Biochemist: The target is a sensory transduction regulator from Bacteroidota, possibly a single domain of it: MKASISILVVLFSSFFAQAQMTNELLEEILTREVDSIEGYSGRWQMKLKELPMIVLTDETNDRMRIIAPIIEASRLDEDLLLDCMTANFHSALDVKYAISDGILWSVYIHPLSPLNEEQVKSAIEQVFLAAATFGTSFSSTPLLFGGGDQSQQNVPAKKDSLIFKKT

The starting minibinder is: SYNFFNMTKEELRQFLKDRGVTVEFENGRMIIHLDEDKMTEEQKEKLSEYVKSTILQVAYLIKQQE

The two are predicted to dock like this:
Amino acid sequence: MKASISILVVLFSSFFAQAQMTNELLEEILTREVDSIEGYSGRWQMKLKELPMIVLTDETNDRMRIIAPIIEASRLDEDLLLDCMTANFHSALDVKYAISDGILWSVYIHPLSPLNEEQVKSAIEQVFLAAATFGTSFSSTPLLFGGGDQSQQNVPAKKDSLIFKKT
Amino acid sequence: SYNFFNMTKEELRQFLKDRGVTVEFENGRMIIHLDEDKMTEEQKEKLSEYVKSTILQVAYLIKQQE
């Protein structure tokens, strides 16, 4: 009787441990969670509440990225850079502010195969919120962590909502 | 709607140009030019954070094709 129970538990655990995220399953999840999605397997553009986002996968190297563009990197002053770096330790949680190709991004990076649906949903929300709160709370969640300093911490928001440029 | 991943660099640049936008890449920087004379009054009034984010997304895809 004890041997039969042990065999059942092992078989049950093995069954659940074999579920892996794929591009096909990921696309199904993304389609349900965002307002619009286009592209092709492993290269999706999507929108959530007017925010454009990109999802990239590399099945060979087992990688998934969700990225949202925020602002040109040339528009970052020292105070904004320090705010992003500080947030990366505290309020950005599983996402980060990062620069690539002259752009500041809200970025989530994870191995593809071990992801579950709830992690993907959380990652989408975190990327969105970190991008949407750039210049204010710099947070990937409505809950702020960091010693309870939210009430004392106002981001000095002398932010242009427009890009000034020279033509 | 537009599928930017299926567009060539030249098509993406034309998409921006039709909307009064040009982009340059110099020393790891991205420089975005807005030509307000080519923008409609609606475009000028609706130039929001998210419209700007779409411009950045398209500029990124242009860069990836260089």

Structural biologist: All structures and binding effects here are computed, and none is measured.

Biochemist: The first trial combines I32L and L61D in the binder. What happens?

Structural biologist: Predicted affinity is lower than for the starting design, which remains the running best. Originally, Ile32 in strand 2 rests against target Glu72, while Leu61 in helix 3 grazes target Ile54. The variant cannot be placed reliably. A charge beside hydrophobic Ile54 may be unfavorable, but either mutation could be responsible.

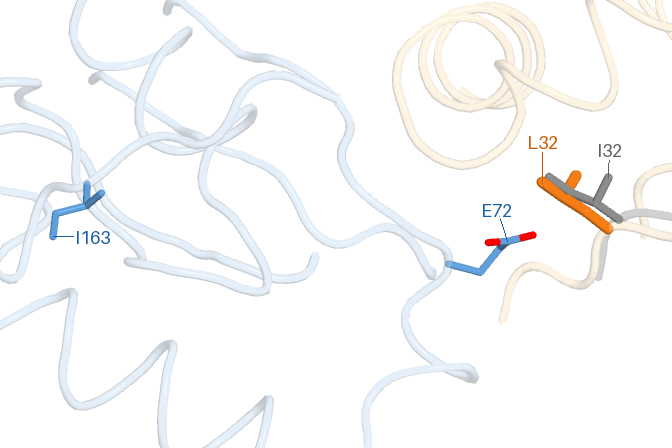
I32L is shown near target Glu72 and Ile163, with the old side chain gray, the new one orange and target residues blue. Here and below, any dashes link polar atoms that lie close in one sampled model; the text goes by what most predictions agree on, which may be fewer bonds.

Biochemist: What about Q64E in helix 3?

Structural biologist: It is predicted to impair binding. Binder Gln64 hydrogen-bonds to target Asp101, whereas the variant has no dependable pose. Glutamate lacks the amide donor and would bring like charges together, which may explain the loss.

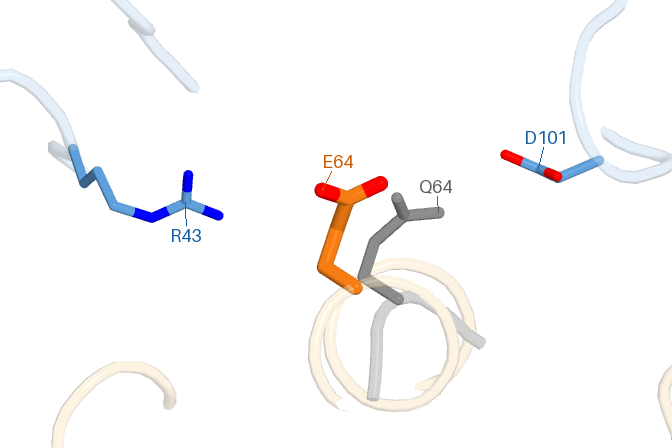
Q64E is shown with target Arg43 and Asp101.

Biochemist: How does M30A in strand 2 fare?

Structural biologist: It gives a large predicted gain and becomes the running best. Met30 lies against target Glu72, Gly102 and Ile103; Ala30 instead makes a backbone-to-backbone hydrogen bond with target Asp101. Binder Arg29 also gains contact with target Gly102, suggesting that a smaller side chain lets the strand approach this loop. Meanwhile, binder Ser53 trades its hydrogen bond to target Pro69 for packing, and binder Tyr60 and Lys63 stop packing against Asp101.

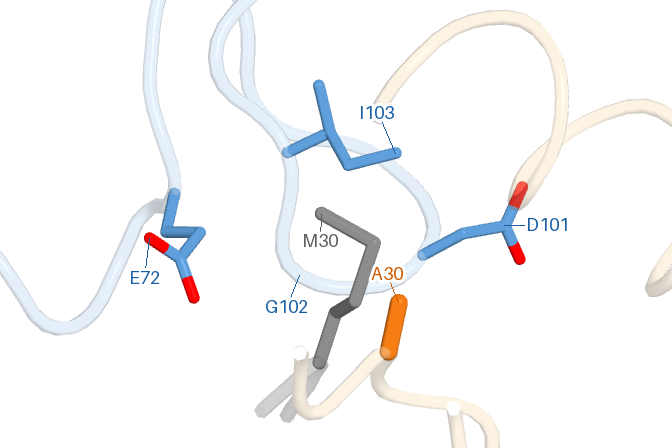
M30A is shown with target Glu72, Asp101, Gly102 and Ile103.

Biochemist: With Ala30 carried forward, what do the loop mutations F5D and Y50W do?

Structural biologist: They cause a large predicted loss. Binder Phe5 nestles among target Tyr40, Arg43, Trp44, Gln45 and Ile54, while binder Tyr50 only brushes target Asp160. The variant's placement is uncertain. Replacing a well-packed ring with a small charged group seems costly, although this trial cannot separate the mutations.

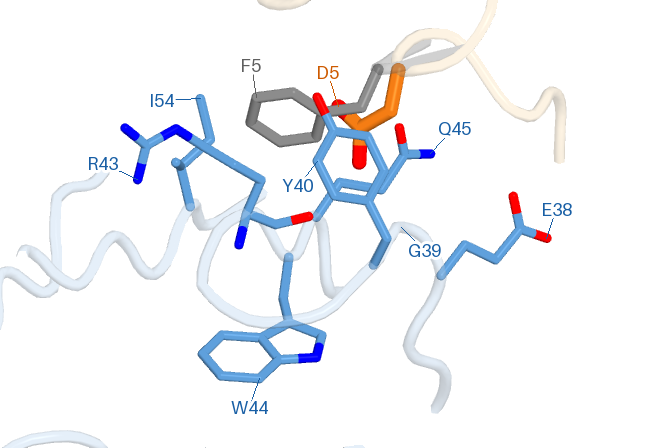
F5D is shown with the variant laid onto the earlier pose, near target residues including Tyr40, Trp44 and Ile54.

Biochemist: And S48A in helix 2?

Structural biologist: Predicted affinity is far lower. Binder Ser48 has no persistent contact with the target, and the alanine variant finds no convincing pose. The contacts do not explain this result.

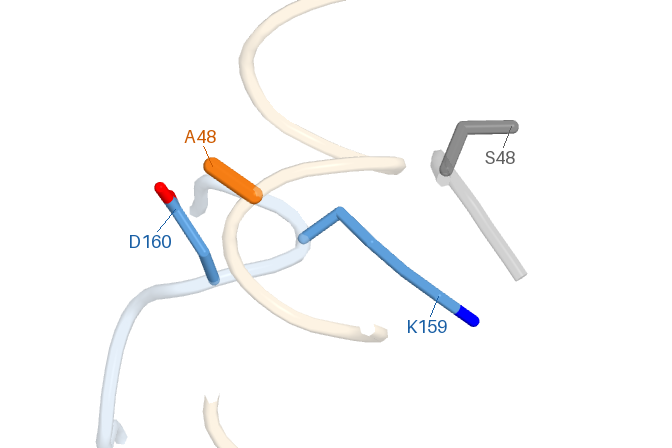
S48A is shown with the variant laid onto the earlier pose, near target Lys159 and Asp160.

Biochemist: What follows from F4L, in the binder's N-terminal loop?

Structural biologist: A large predicted loss. Phe4 both packs against target Gln45 and hydrogen-bonds to it through the backbone. With leucine, the binding arrangement is unresolved. Leucine has the same backbone groups, so the ring may help hold them in position.

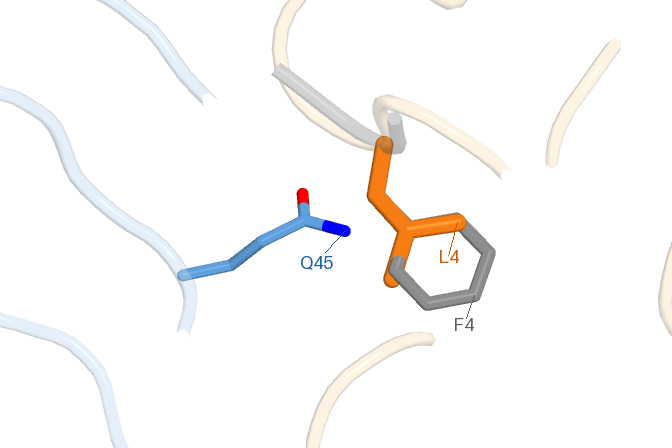
F4L is shown beside target Gln45.

Biochemist: What does I32A do by itself?

Structural biologist: It is predicted to impair binding severely. Binder Ile32 leans on target Glu72, and the variant has no reliable pose. Alanine may be too short to cover the hydrocarbon portion of that glutamate.

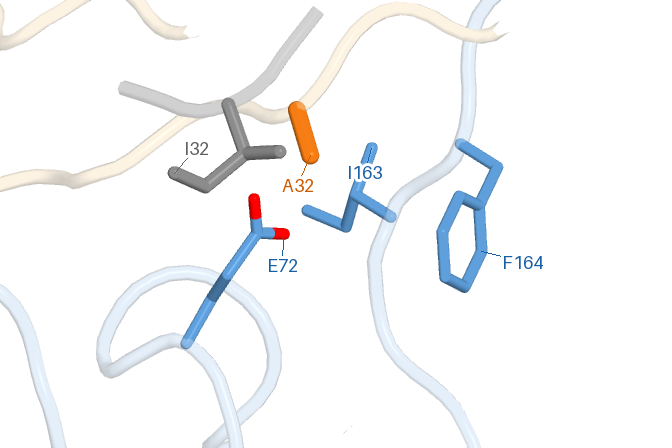
I32A is shown with target Glu72, Ile163 and Phe164.

Biochemist: How about L61I in helix 3?

Structural biologist: Predicted affinity is higher, so Ile61 joins Ala30 in the running best. Either side chain only skims target Ile54, and the contacts change elsewhere. Binder Gln57 gains packing against target Pro52 and a hydrogen bond to the backbone of target Met53. Binder Asn3 exchanges a hydrogen bond with target Glu38 for one to the backbone of target Gly39. Branching closer to the backbone may subtly reseat the helix.

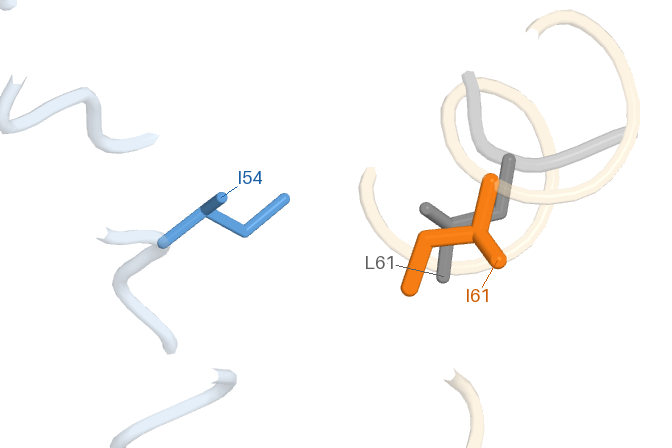
L61I is shown beside target Ile54.

Biochemist: On that design, what comes of F5I with R29D?

Structural biologist: The pair brings a large predicted loss. Binder Ile5 keeps target Arg43 and Trp44, adds Gly39 and hydrogen-bonds through its backbone to Gln45, but loses the ring's packing against Tyr40 and Ile54. Binder Asn3 loses its bond to Gly39. In strand 2, Asp29 scarcely reaches target Asp101 and Gly102, where Arg29 rests. Both poorer packing and charge repulsion could contribute.

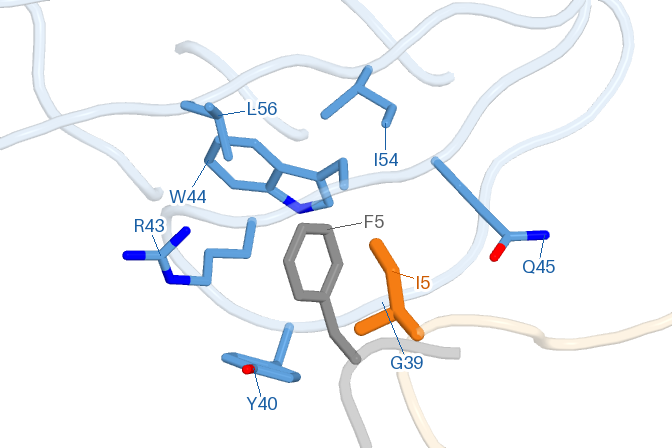
F5I is shown with target residues including Tyr40, Arg43, Trp44 and Ile54.

Biochemist: What is the effect of S53D?

Structural biologist: Predicted affinity falls sharply. Ser53 in binder helix 3 fits against target Pro52 and Pro69, and the aspartate variant cannot be positioned with confidence. Those nonpolar rings probably offer little compensation for removing water from a carboxylate.

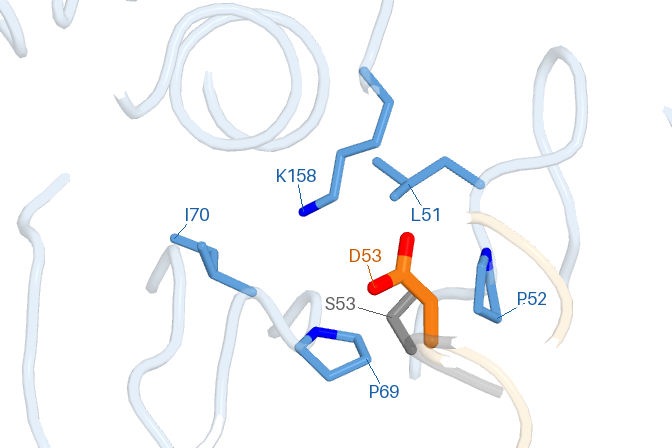
S53D is shown with target residues including Leu51, Pro52 and Pro69.

Biochemist: And G28A together with I61F?

Structural biologist: They are predicted to impair binding greatly. Binder Gly28, in a loop, lightly touches target Asp101, as Ile61 does target Ile54. No trustworthy pose emerges for the variant. The loop may need glycine's flexibility, or phenylalanine may crowd the helix; the trial does not distinguish these possibilities.

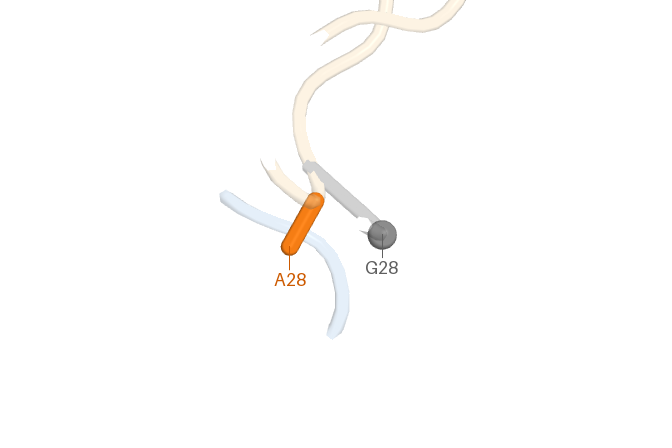
G28A is shown with the variant laid onto the earlier pose, with no target residue close enough to draw.

Biochemist: What happens with N6H in the N-terminal loop?

Structural biologist: Predicted affinity is much lower. Binder Asn6 grazes target Gly39 and Tyr40, whereas histidine packs against Tyr40. Binder Gly28 adds a backbone hydrogen bond with target Gly102, and binder Lys63 settles against target Asp101. These added contacts leave the loss unexplained.

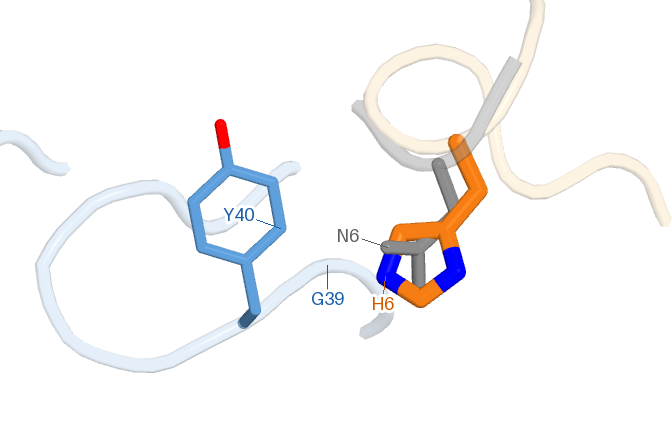
N6H is shown with target Gly39 and Tyr40.

Biochemist: How does F5L do alone?

Structural biologist: It produces a large predicted loss. Leucine retains target Arg43, Trp44 and Gln45, with a backbone hydrogen bond to the last, but gives up Tyr40 and Ile54. Binder Asn3 again loses its bond to target Gly39. New backbone hydrogen bonds from binder Ile32 to target Glu72 and Lys165 do not compensate. Hydrophobicity alone appears insufficient at position 5.

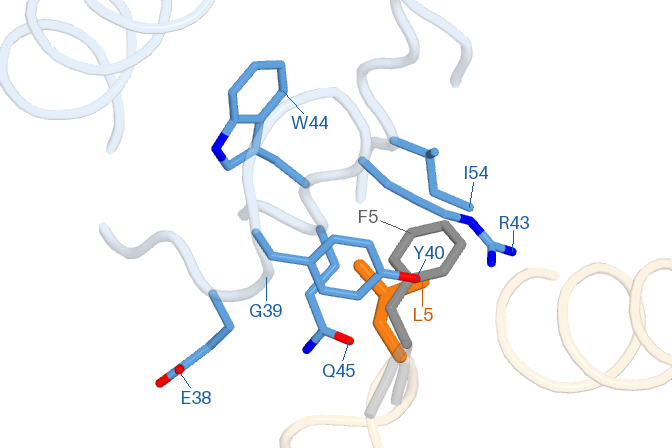
F5L is shown with target residues including Tyr40, Trp44, Gln45 and Ile54.

Biochemist: What about L56W in helix 3?

Structural biologist: Binding is predicted to be much weaker. Binder Leu56 occupies a hydrophobic patch formed by target Pro69, Ile71 and Ile103, while the tryptophan variant has no well-defined placement. The indole is plausibly too bulky for that space.

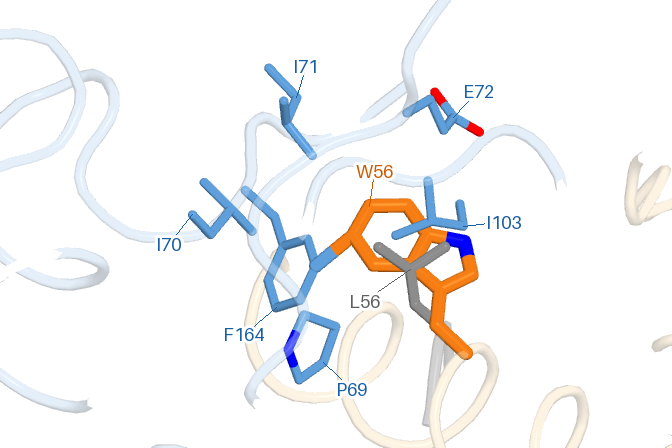
L56W is shown with target residues including Pro69, Ile71 and Ile103.

Biochemist: And K52D, in the same helix?

Structural biologist: That is a large predicted loss. Lys52 makes no lasting target contact, and aspartate merely brushes target Phe164. Binder Ile32 gains a backbone hydrogen bond to target Glu72, and binder Tyr50 meets target Glu50. The charge reversal might matter, but these contacts give no clear cause.

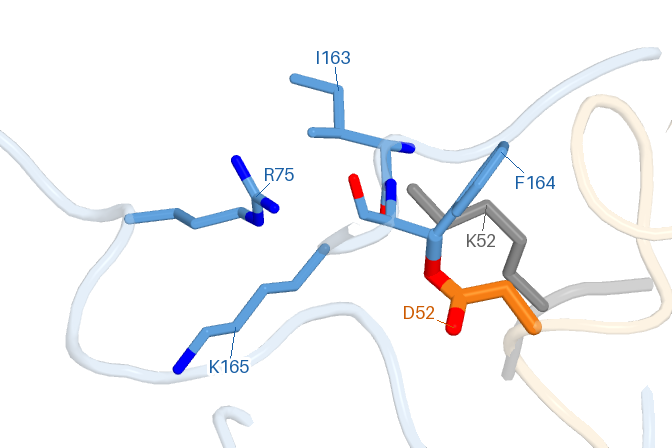
K52D is shown with target Arg75, Ile163, Phe164 and Lys165.

Biochemist: What does F5Y do?

Structural biologist: Predicted affinity is essentially unchanged, and the running best keeps Phe5. Tyrosine preserves the ring's contacts and adds target Gly39. Elsewhere, binder Asn3 hydrogen-bonds to target Glu38, while binder Val51 and Tyr60 reach target Glu50 and Leu56, respectively. Taken with the leucine result, this suggests that a flat aromatic ring is what matters, with the hydroxyl tolerated.

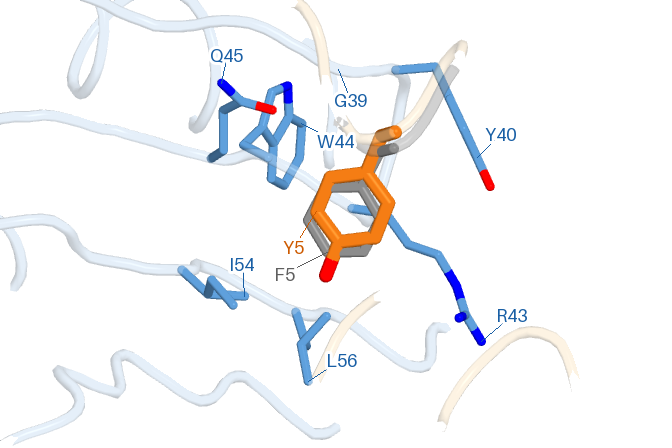
F5Y is shown with target residues including Gly39, Tyr40, Trp44 and Ile54.

Biochemist: How does K63Y in helix 3 turn out?

Structural biologist: It is predicted to impair binding. Lys63 has only a glancing contact with target Asp101; tyrosine packs against it, and binder Ile32 gains a backbone hydrogen bond to target Glu72. Losing a positive charge near the aspartate may outweigh those additions.

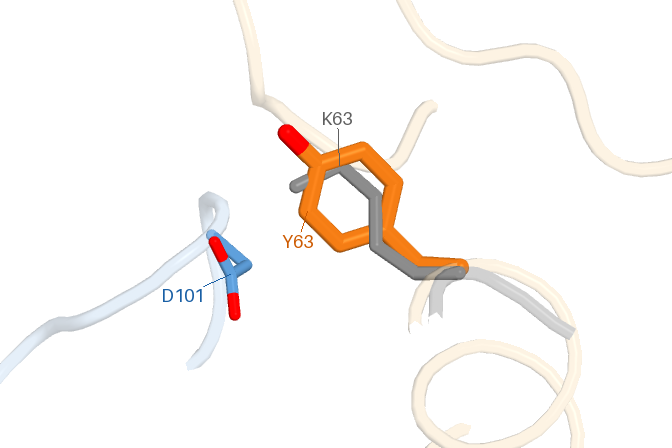
K63Y is shown near target Asp101, with the old binder laid onto the new pose.

Biochemist: What about N3G?

Structural biologist: Predicted affinity drops steeply. Binder Asn3 lies against target Glu38 and hydrogen-bonds to the backbone of Gly39, whereas glycine hardly engages target Glu38 and Gln45. Binder Ser53 also loses its packing against target Pro69, although binder Tyr50 gains target Glu50. Removing the amide probably costs the N-terminal loop an anchor while making it more flexible.

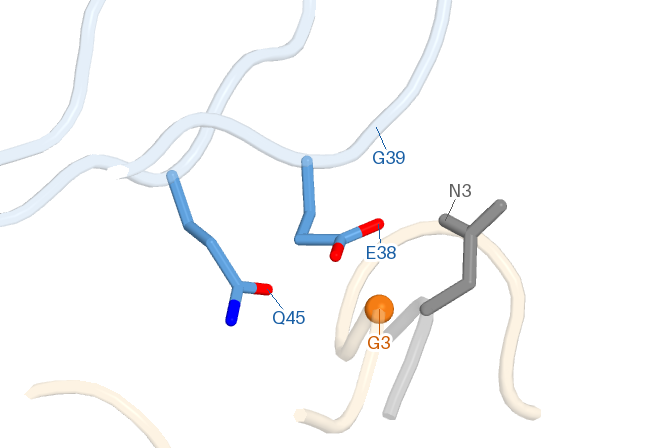
N3G is shown with target Glu38, Gly39 and Gln45.

Biochemist: And R29N combined with V51A?

Structural biologist: Together they give a predicted gain, and both enter the running best. Binder Asn29 keeps arginine's contacts with target Asp101 and Gly102 and adds a hydrogen bond to the Gly102 backbone. In a binder loop, Val51 rests on target Pro52, while Ala51 only skims target Glu50. A short neutral amide may suit the target's loop, but neither mutation is tested alone.

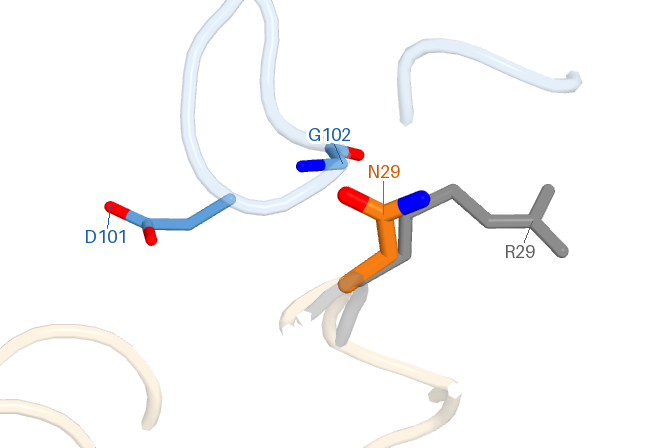
R29N is shown with target Asp101 and Gly102.

Biochemist: Which design is best overall?

Structural biologist: The one carrying R29N, M30A, V51A and L61I, with a confidently modelled interface and far higher predicted affinity than the start: SYNFFNMTKEELRQFLKDRGVTVEFENGNAIIHLDEDKMTEEQKEKLSEYAKSTILQVAYIIKQQE

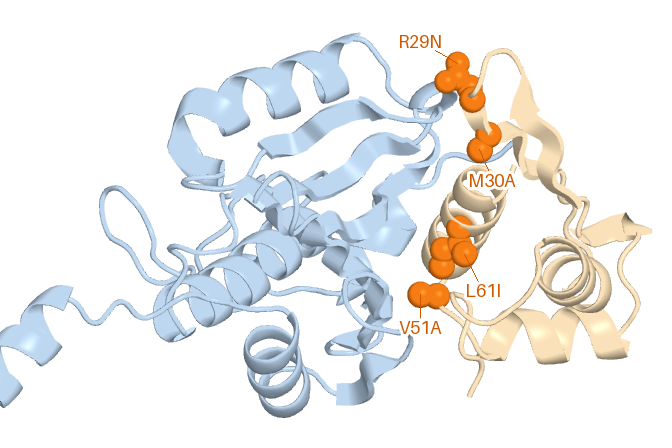
The final complex shows the target in pale blue and the binder in pale orange, with side chains that differ from the start as orange spheres.

Biochemist: What does this target want from a binder?

Structural biologist: The predictions favor an aromatic ring at binder position 5, spanning target Tyr40, Arg43, Trp44, Gln45 and Ile54. Beside it, binder Tyr2 and Phe4 make backbone hydrogen bonds to target Gln45, and binder Asn3 supplies an amide for target Gly39.

In strand 2, they favor a small alanine at position 30, whose backbone pairs with target Asp101, and isoleucine at 32 against target Glu72. Binder Asn29 bonds to target Gly102, though it is favored only as part of a pair with Ala51.

In helix 3, they favor a small, neutral Ser53 against the target's prolines, a medium-sized Leu56 on the hydrophobic patch, Ile61 at the edge, and a positive Lys63, which forms a salt bridge with target Asp101 in the final model. Binder Gln57 bonds to target Met53, and binder Tyr60 covers target Ile54, Leu56, Ile67 and Trp105, although neither position is varied.

The predictions argue against leucine at binder positions 4 or 5, trimming the side chains at 3 or 32, tryptophan at 56, and acidic residues at 52, 53 or 64. They also favor keeping binder Asn6 and Ser48, which matter despite making little or no contact with the target.